Designing an antibody Fv against a DUF306 protein

How can an antibody grip a surface that mixes charged side chains, greasy ones and exposed backbone? That is the problem at this site on a DUF306 domain-containing protein from Algibacter, where strands, loops and a helix meet. No binding was measured; all structures and outcomes here are computational predictions.

Target: MKILSTLLFAMLVITSCGNKPNAEKLSGEFHIISLDQNSELPKNLTITFDAETKKISGFSGCNNFFGSFTVTDGVLQFGQMGSTRKMCAGDANKIETEMLQMLSKVNTFSFENDTLNLKVDDAILLKAKK

Starting design: VH: EVQLVESGGGLVQPGGSLRLSCAASGFTFGRIWMNWVRQAPGKGLEWVGFIQYMLNFSTTEYSTSVKGRFTISRDNSKNTLYLQMNSLRAEDTAVYYCAREDLYLRNVFWGQGTLVTVSS VL: DIQMTQSPSSLSASVGDRVTITCRASSSVNVYHWYQQKPGKAPKLLIYDASTLYSGVPSRFSGSGSGTDYTLTISSLQPEDFATYYCQQMSQFGDTFGQGTKLEIK

Here is the predicted structure of the unmutated complex.
């Protein structure tokens, strides 16, 4: 009946044994709910994935942005991106710069329930919901 | 202080090639667009193309009059923008300006231009 | 391609006159600039984002408009205002200038 308290040791080797992210779930419009750890954001920040064309579009606080994406074996890469050139006041510019900077670093993603996590390696950069 | 200096203009025959340079100084990173704009003698301004710096991405767009013949590129280590012009035509004769748009600072800066003449 | 129709193409006016130059886009655009160009010189920014005066530009210049129709107004012409004026639209697919309005002394 003991014991194997040493079996609890094996918990540390459970690394990311979860399923690979389902790329088909990268479809539709997601609303950004956090950038890094900041959740005090405008409500109209979005990213939309078109799974058929492999294009993205969205609103980053001042401008619309557009681009492409690929998913291969759980690796998410955004391609060349462009944006509209509207001039906005300071807070909108800061949020846009931060969102686009974080998007440029993304290389993986995961879903926790209906929350999309856009990540660089194990670090979550953006969270979004439908 | 932002300065833009174009160079590389000159006389070239139709069908020839030429590369223009735009040396930039006082440059700050952010959301910027570097444009090429041309003006034929006695005519209006015509946008040629841009390179958009979007963090570690860059994209280019071209006017339909030059797409497929002109290529915009950059060398960040030299803060220099290039316009490679191939298959030149007489209607490409113009003063070529580079222009920087920096939405952080609400500024647009222009160089003084370099003349390209395409003639037999 | 978005076409920019600028009107009039030329205008004669006297010092002290009020003038209005218009620009119409063929489809909806979000960003308009207005430029002044004197012979032999690069264009200078006057108005950005349709209505905001660029630093150092005299207050007699103003811009207005929305959607596809935009205007530049000079409320009382000065001798240094005789030049060619251009509107510019900007989008993610590229830019377009109006064909220009040459403002001449009467």
């Amino acid at each position: 009946m003991k014991i194997l308290s040493t079996l609890l040791f094996a918990m540390l080797v459970i690394t990311s044994c979860g399923n690979k992210p389902n790329a088909e779930k990268l479809s539709g419009e997601f609303h950004i709910i956090s950038l890094d750890q900041n959740s005090e954001l405008p409500k109209n920040l979005t990213i939309t994935f078109d799974a058929e064309t492999k294009k993205i579009s969205g609103f980053s606080g001042c401008n619309n942005f557009f681009g492409s994406f690929t998913v291969t074996d759980g690796v998410l890469q955004f391609g060349q991106m462009g944006s509209t050139r509207k001039m906005c006041a300071g807070d909108a510019n800061k949020i846009e710069t931060e969102m686009l900077q974080m998007l440029s670093k993304v290389n993986t993603f995961s879903f926790e329930n209906d929350t999309l996590n856009l990540k660089v390696d194990d670090a979550i950069l953006l969270k979004a919901k439908k | 202080e932002v300065q833009l200096v174009e160079s590389g203009g000159g006389l070239v025959q139709p069908g020839g090639s030429l590369r223009l340079s735009c040396a930039a100084s006082g440059f700050t990173f952010g959301r910027i667009w570097m444009n090429w704009v041309r003006q034929a003698p006695g005519k209006g301004l015509e946008w040629v193309g841009f390179i958009q710096y979007m963090l570690n991405f860059s994209t280019t767009e071209y006017s339909t009059s030059v797409k497929g013949r002109f290529t915009i590129s950059r060398d960040n280590s030299k803060n220099t923008l290039y316009l490679q012009m191939n298959s030149l035509r007489a209607e490409d004769t113009a003063v070529y300006y580079c222009a920087r748009e920096d939405l952080y600072l609400r500024n647009v800066f222009w160089g003084q231009g370099t003349l390209v003449t395409v003639s037999s | 391609d978005i076409q920019m129709t600028q009107s009039p193409s030329s205008l004669s006016a006297s010092v002290g006159d009020r003038v209005t130059i218009t620009c119409r886009a063929s489809s909806s655009v979000n960003v308009y600039h207005w430029y002044q160009q004197k012979p032999g010189k690069a264009p200078k920014l006057l108005i950005y984002d349709a209505s905001t005066l660029y630093s150092g530009v005299p207050s007699r210049f103003s811009g207005s408009g929305s959607g596809t129709d935009y205007t530049l107004t000079i409320s009382s012409l000065q001798p240094e205002d005789f030049a060619t004026y251009y509107c510019q639209q900007m989008s993610q697919f590229g830019d377009t200038f109006g064909q220009g309005t040459k403002l001449e002394i009467k």

Numbering runs sequentially along each chain, without an antibody numbering scheme. Binder residues carry VH or VL, and all others are the target's. Each variant is made from, and compared with, the best design so far, called the template.

1. Problem: VH L103, in CDR-H3, rests against R85 and M87. Which way does predicted binding move with VH L103->H? Solution: Downward. The variant cannot be placed reliably on the target. A polar ring may suit methionine and the arginine's hydrocarbon stem less well than leucine does.

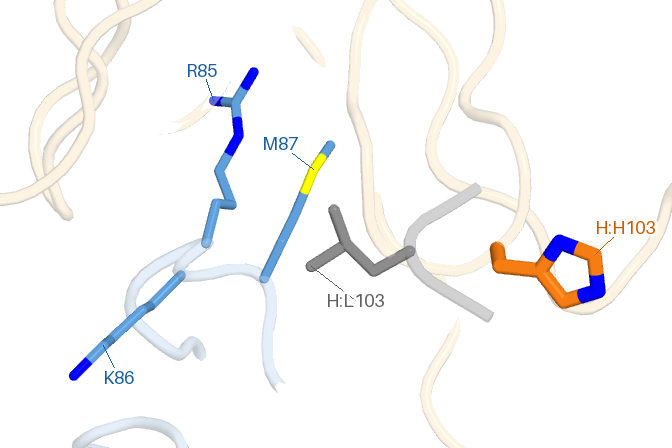
VH L103->H near R85, K86 and M87, laid onto the template's pose, with the old side chain gray, the new one orange and target residues blue. Here and below, any dashes link polar atoms that lie close in one sampled model; the text goes by what most predictions agree on, which may be fewer bonds.

2. Problem: VL Q92, in CDR-L3, leans on F66. Up, down or flat: predicted binding after VL Q92->M? Solution: Down. The pose becomes uncertain. Methionine is a plausible neighbour for an aromatic ring, so the contacts offer no explanation.

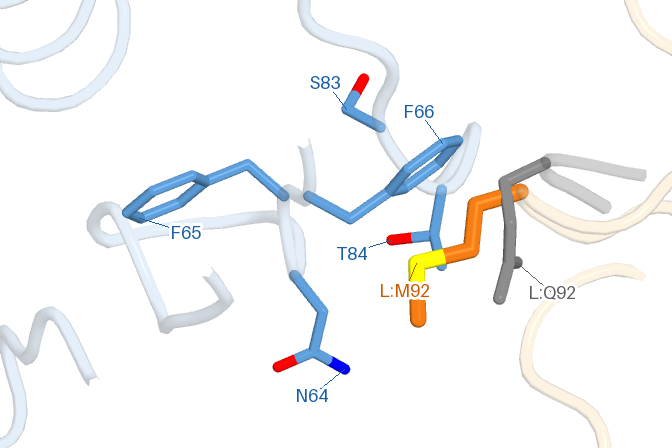
VL Q92->M near F66, S83 and T84.

3. Problem: VH R31 forms a salt bridge with E96, VH Q52 hydrogen-bonds to S83, and VH F57 covers F78, G79, M81 and S104. Is VH R31->K/Q52->N/F57->G predicted to bind more strongly than the template, or more weakly? Solution: More weakly, with no dependable pose. Removing the broad phenyl contact is a likely cost, though no replacement is isolated.

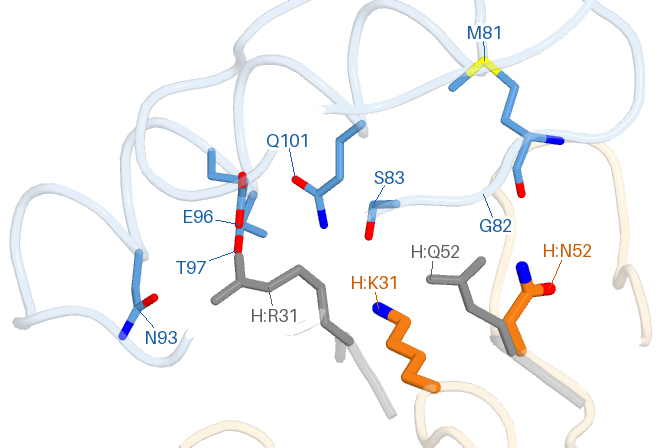
VH R31->K/Q52->N near S83, E96 and T97, laid onto the template's pose.

4. Problem: VH T59, in CDR-H2, touches Q80 and M81. What is the predicted effect of VH T59->S on binding? Solution: Negative. No clear docking emerges. Threonine's methyl group may supply packing or steady its own strand.

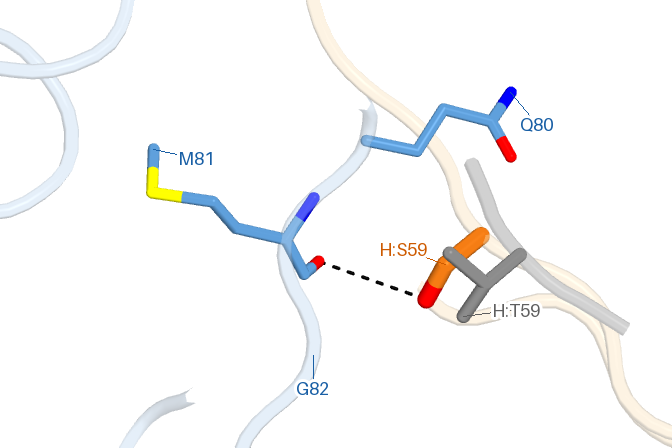
VH T59->S near Q80, M81 and G82.

5. Problem: VH W33, in CDR-H1, lies against R85. Predict the consequence of VH W33->D for target engagement. Solution: Probably weaker engagement, and the pose is unresolved. R85 already pairs with VH E101 and VL D95, so another acid may add little while sacrificing nonpolar cover.

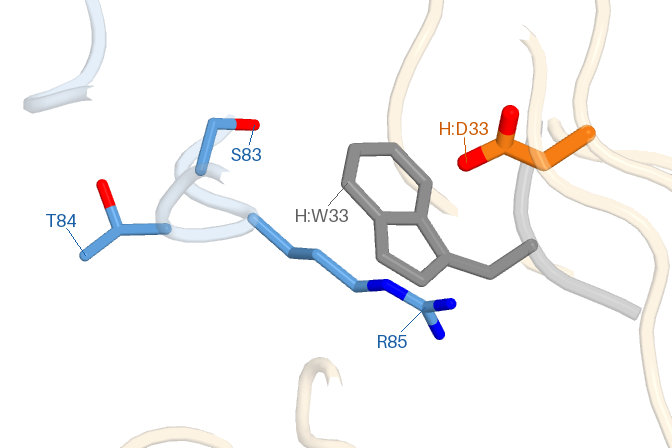
VH W33->D near S83, T84 and R85.

6. Problem: VH L55 meets the helix at L100, Q101 and S104. VH R106 touches M87 and hydrogen-bonds to the C88 backbone, while VL Q92 touches F66. Where does predicted binding go with VH L55->F/R106->Q plus VL Q92->M? Solution: Sharply upward, making this the template. VH F55 covers T97, L100 and Q101. VH Q106 lies along M87, C88 and A89, bonding to the A89 backbone, and VL M92 reaches F66 and S83. Elsewhere, VL D49 gains a bond to the M87 backbone, and VH Y104 trades its T97 bond for one to N93. Better packing may explain the gain. Since VL Q92->M loses on its own, the benefit seems to need one or both VH replacements.

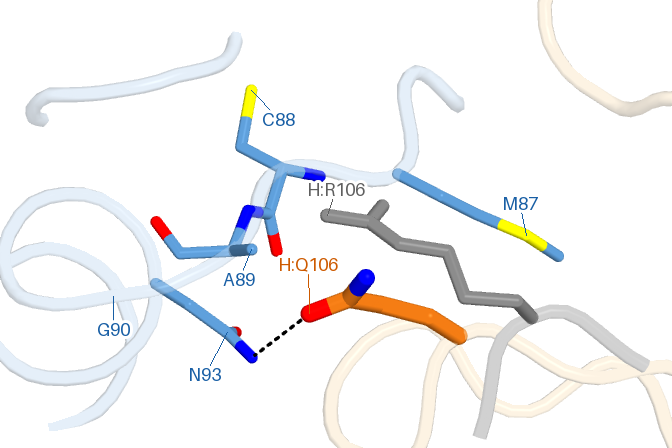
VH R106->Q near M87, C88 and A89.

7. Problem: VH N107, in CDR-H3, only grazes M87. Is predicted binding up, down or flat after VH N107->D? Solution: Up, and the replacement is kept. The aspartate is just as peripheral, but VH Q106 shifts its hydrogen bond from the A89 backbone to that of C88. The effect may be indirect, through loop shape or charge.

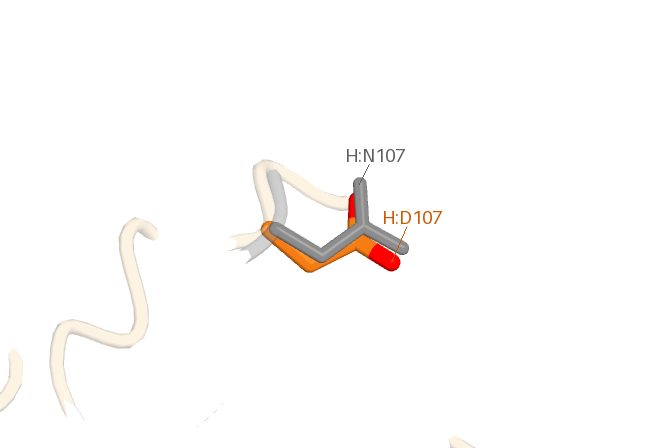
VH N107->D, with no target residue close enough to be drawn.

8. Problem: VH R31 pairs with E96, VH Q106 lines M87 through A89, and VL V31 touches R85 and K86. Is VH R31->K/Q106->R plus VL V31->T a stronger or weaker predicted binder? Solution: Neither; it is about equivalent, and the template stays. VH K31 keeps the salt bridge and bonds to N93 and T97, while VH R106 loses C88 and VL T31 loses R85. Gains and losses may cancel.

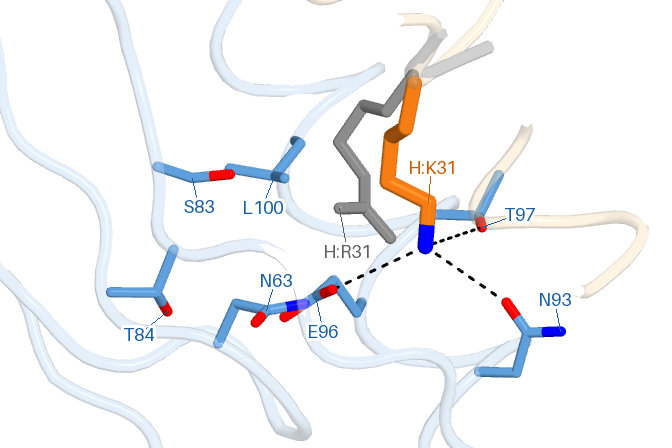
VH R31->K near N93, E96 and T97.

9. Problem: VH Y53, in CDR-H2, has no consistent contact with the target. What is the predicted effect of VH Y53->H on binding? Solution: Strongly negative, leaving no trustworthy pose. Direct contacts cannot explain this; the tyrosine may support the loop that presents VH M54, F55 and F57.

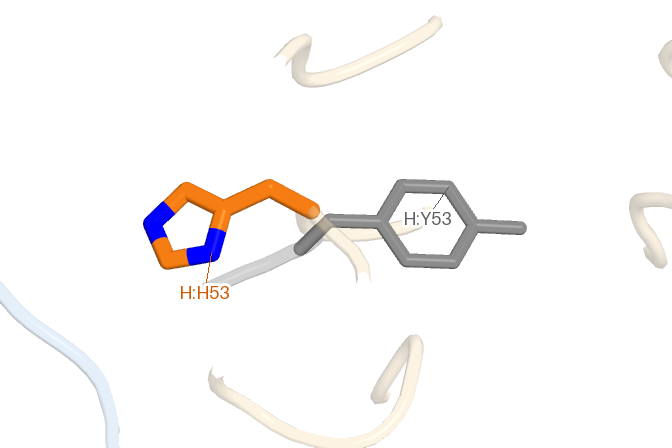
VH Y53->H laid onto the template's pose, with no target residue close enough to be drawn.

10. Problem: VH F55 sits on the helix, VH E101 pairs with R85, and the VL S91 backbone bonds to R85 too. Predict engagement after VH F55->L/E101->D plus VL S91->R. Solution: Probably far weaker, with no settled pose. A shorter acid, a positive charge near R85 and reduced helix cover could each contribute.

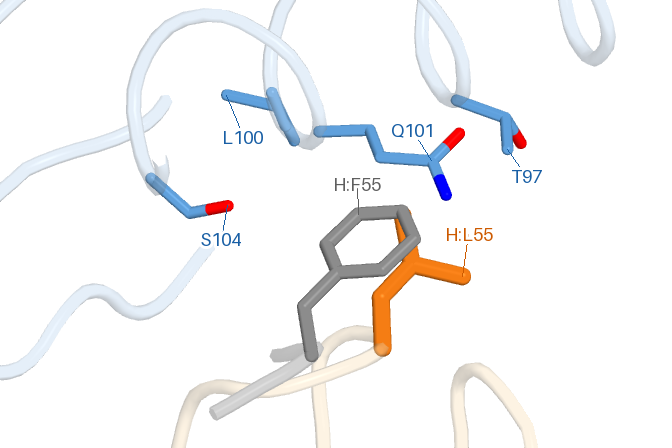
VH F55->L near T97, L100, Q101 and S104.

11. Problem: VH E101, in CDR-H3, forms a salt bridge with R85. Which way does predicted binding move with VH E101->Y? Solution: Steeply downward. Tyrosine scarcely reaches R85, VH L103 also loses that residue, and VH Y104 loses its bond to N93. New CDR-H2 contacts do not compensate, suggesting that the charge pair anchors CDR-H3.

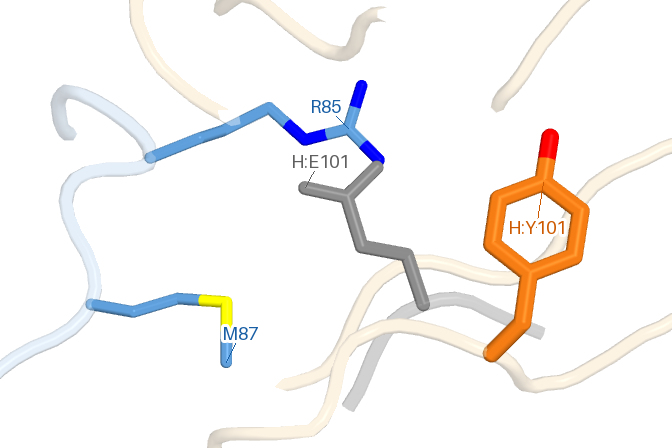
VH E101->Y near R85 and M87.

12. Problem: VL Y48, a framework residue, presses on M87. Up, down or flat: predicted binding after VL Y48->V? Solution: Far down. Valine still touches M87, but VH Q106 lets go of C88 and VH Y104 loses its N93 bond. The large ring may brace CDR-H3 as well as cover the methionine.

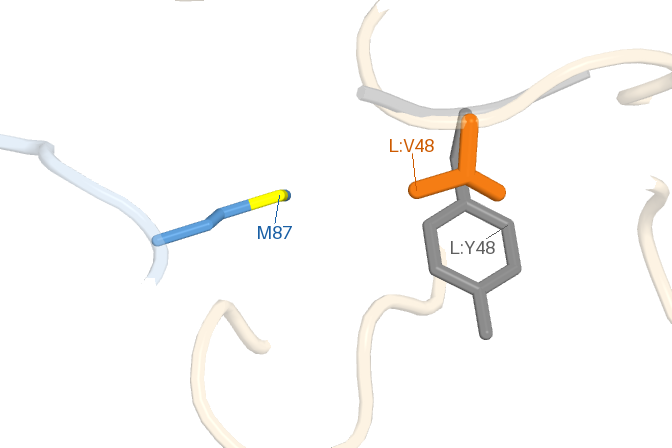
VL Y48->V near M87, with the old binder laid onto the new pose.

13. Problem: VH Q52 now only brushes M81, G82 and S83. Is VH Q52->H predicted to be stronger than the template, or weaker? Solution: Neither, so it is not kept. Histidine rests on G82 and bonds to the S83 backbone, while VH Q106 loses its C88 bond and VH F55 shifts from T97 to S104. Either polar side chain seems acceptable here.

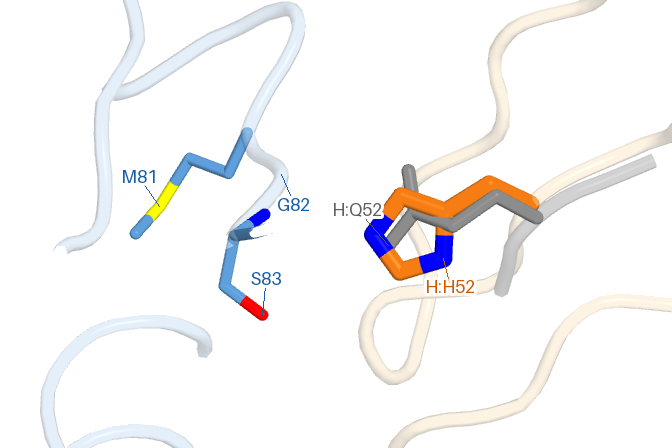
VH Q52->H near M81, G82 and S83.

14. Problem: VH F50, in CDR-H2, flanks R85. How does VH F50->Q affect predicted binding? Solution: Negatively. Glutamine makes only marginal contact with R85, and the VH Q106 bond to C88 disappears. An aromatic face probably shelters the arginine better than a flexible amide does.

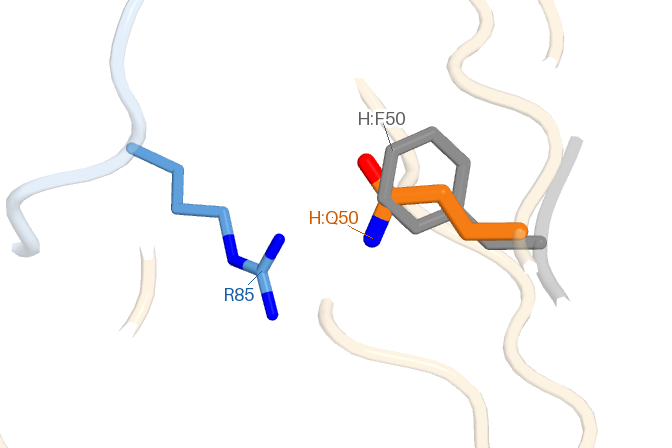
VH F50->Q near R85.

15. Problem: VH W33 touches S83 and R85, VH F55 covers T97, L100 and Q101, and VL M90 touches R85. Predict engagement after VH W33->M/F55->W plus VL M90->A. Solution: Probably weaker. VH M33 and VL A90 still meet R85, while VH W55 exchanges T97 for S104. Looser packing around the arginine or a poorer helix fit could be responsible.

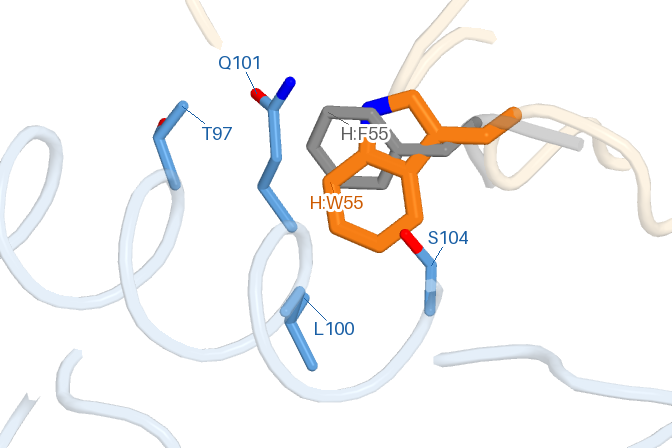
VH F55->W near T97, L100, Q101 and S104.

16. Problem: VH Q52 skims M81 through S83, VH L103 touches R85, and VH Y104 lies on N93, bonding to it through the backbone. Where does predicted binding go with VH Q52->A/L103->R/Y104->W? Solution: Far downward. VH R103 bonds to S83, T84 and N93, and VH W104 still meets N93. However, VH A52 has no lasting contact, and the VH R31 salt bridge to E96 is lost. The new bonds may not repay placing a positive charge beside R85.

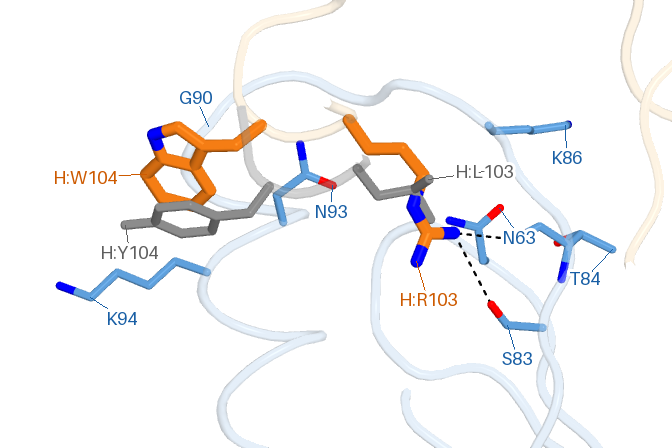
VH L103->R/Y104->W near S83, T84 and N93.

17. Problem: VH W33 touches S83 and R85, VH N56 grazes S104, and VL M90 touches R85. Is predicted binding up, down or flat after VH W33->L/N56->L plus VL M90->L? Solution: Up, and all three are kept. VH L33 and VL L90 flank R85, VH L56 remains peripheral, and VH Q52 bonds to the side chain and backbone of S83. The leucines may fit R85 snugly, though individual contributions are unknown.

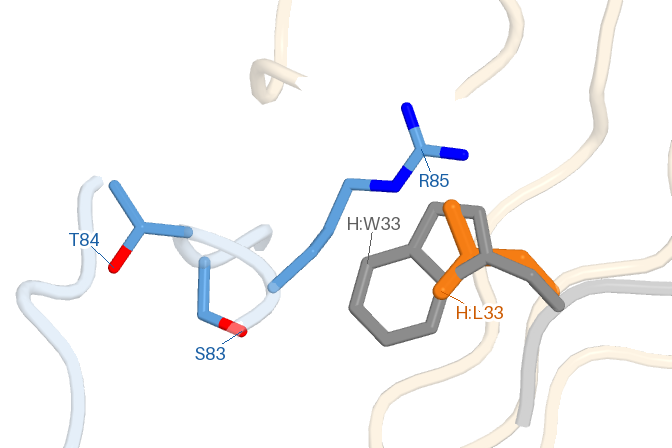
VH W33->L near S83, T84 and R85.

This last variant is the best overall, with a confidently modelled interface and far better predicted binding than the start. It carries VH W33->L/L55->F/N56->L/R106->Q/N107->D and VL M90->L/Q92->M.

Final design: VH: EVQLVESGGGLVQPGGSLRLSCAASGFTFGRILMNWVRQAPGKGLEWVGFIQYMFLFSTTEYSTSVKGRFTISRDNSKNTLYLQMNSLRAEDTAVYYCAREDLYLQDVFWGQGTLVTVSS VL: DIQMTQSPSSLSASVGDRVTITCRASSSVNVYHWYQQKPGKAPKLLIYDASTLYSGVPSRFSGSGSGTDYTLTISSLQPEDFATYYCQQLSMFGDTFGQGTKLEIK

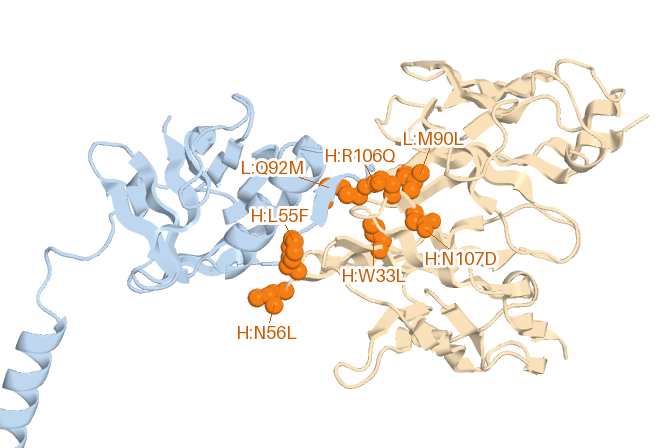
The final complex, with the target pale blue, the binder pale orange and side chains that differ from the start as orange spheres.

What does this target want? The predictions favor enclosing R85 with acids at VH E101 and VL D95, an aromatic ring at VH F50, and nonpolar side chains at VH 33, VH 103 and VL 90. Leucine serves at those three positions. Nearby, M87 favors the ring of VL Y48, and the loop's backbone accepts partners at VL D49 and VH Q106.

On the helix and adjoining strand, the best models use nonpolar VH M54, F55 and F57, a positive side chain at VH 31 for E96, and glutamine or histidine at VH 52 for S83. They retain VH T59 and favor VH Y53 and D107 despite little direct contact from either.

The predictions argue against removing the VH E101 charge, putting polar side chains in place of the nonpolar ones around R85, shrinking VL Y48, or judging a replacement only by the hydrogen bonds it adds.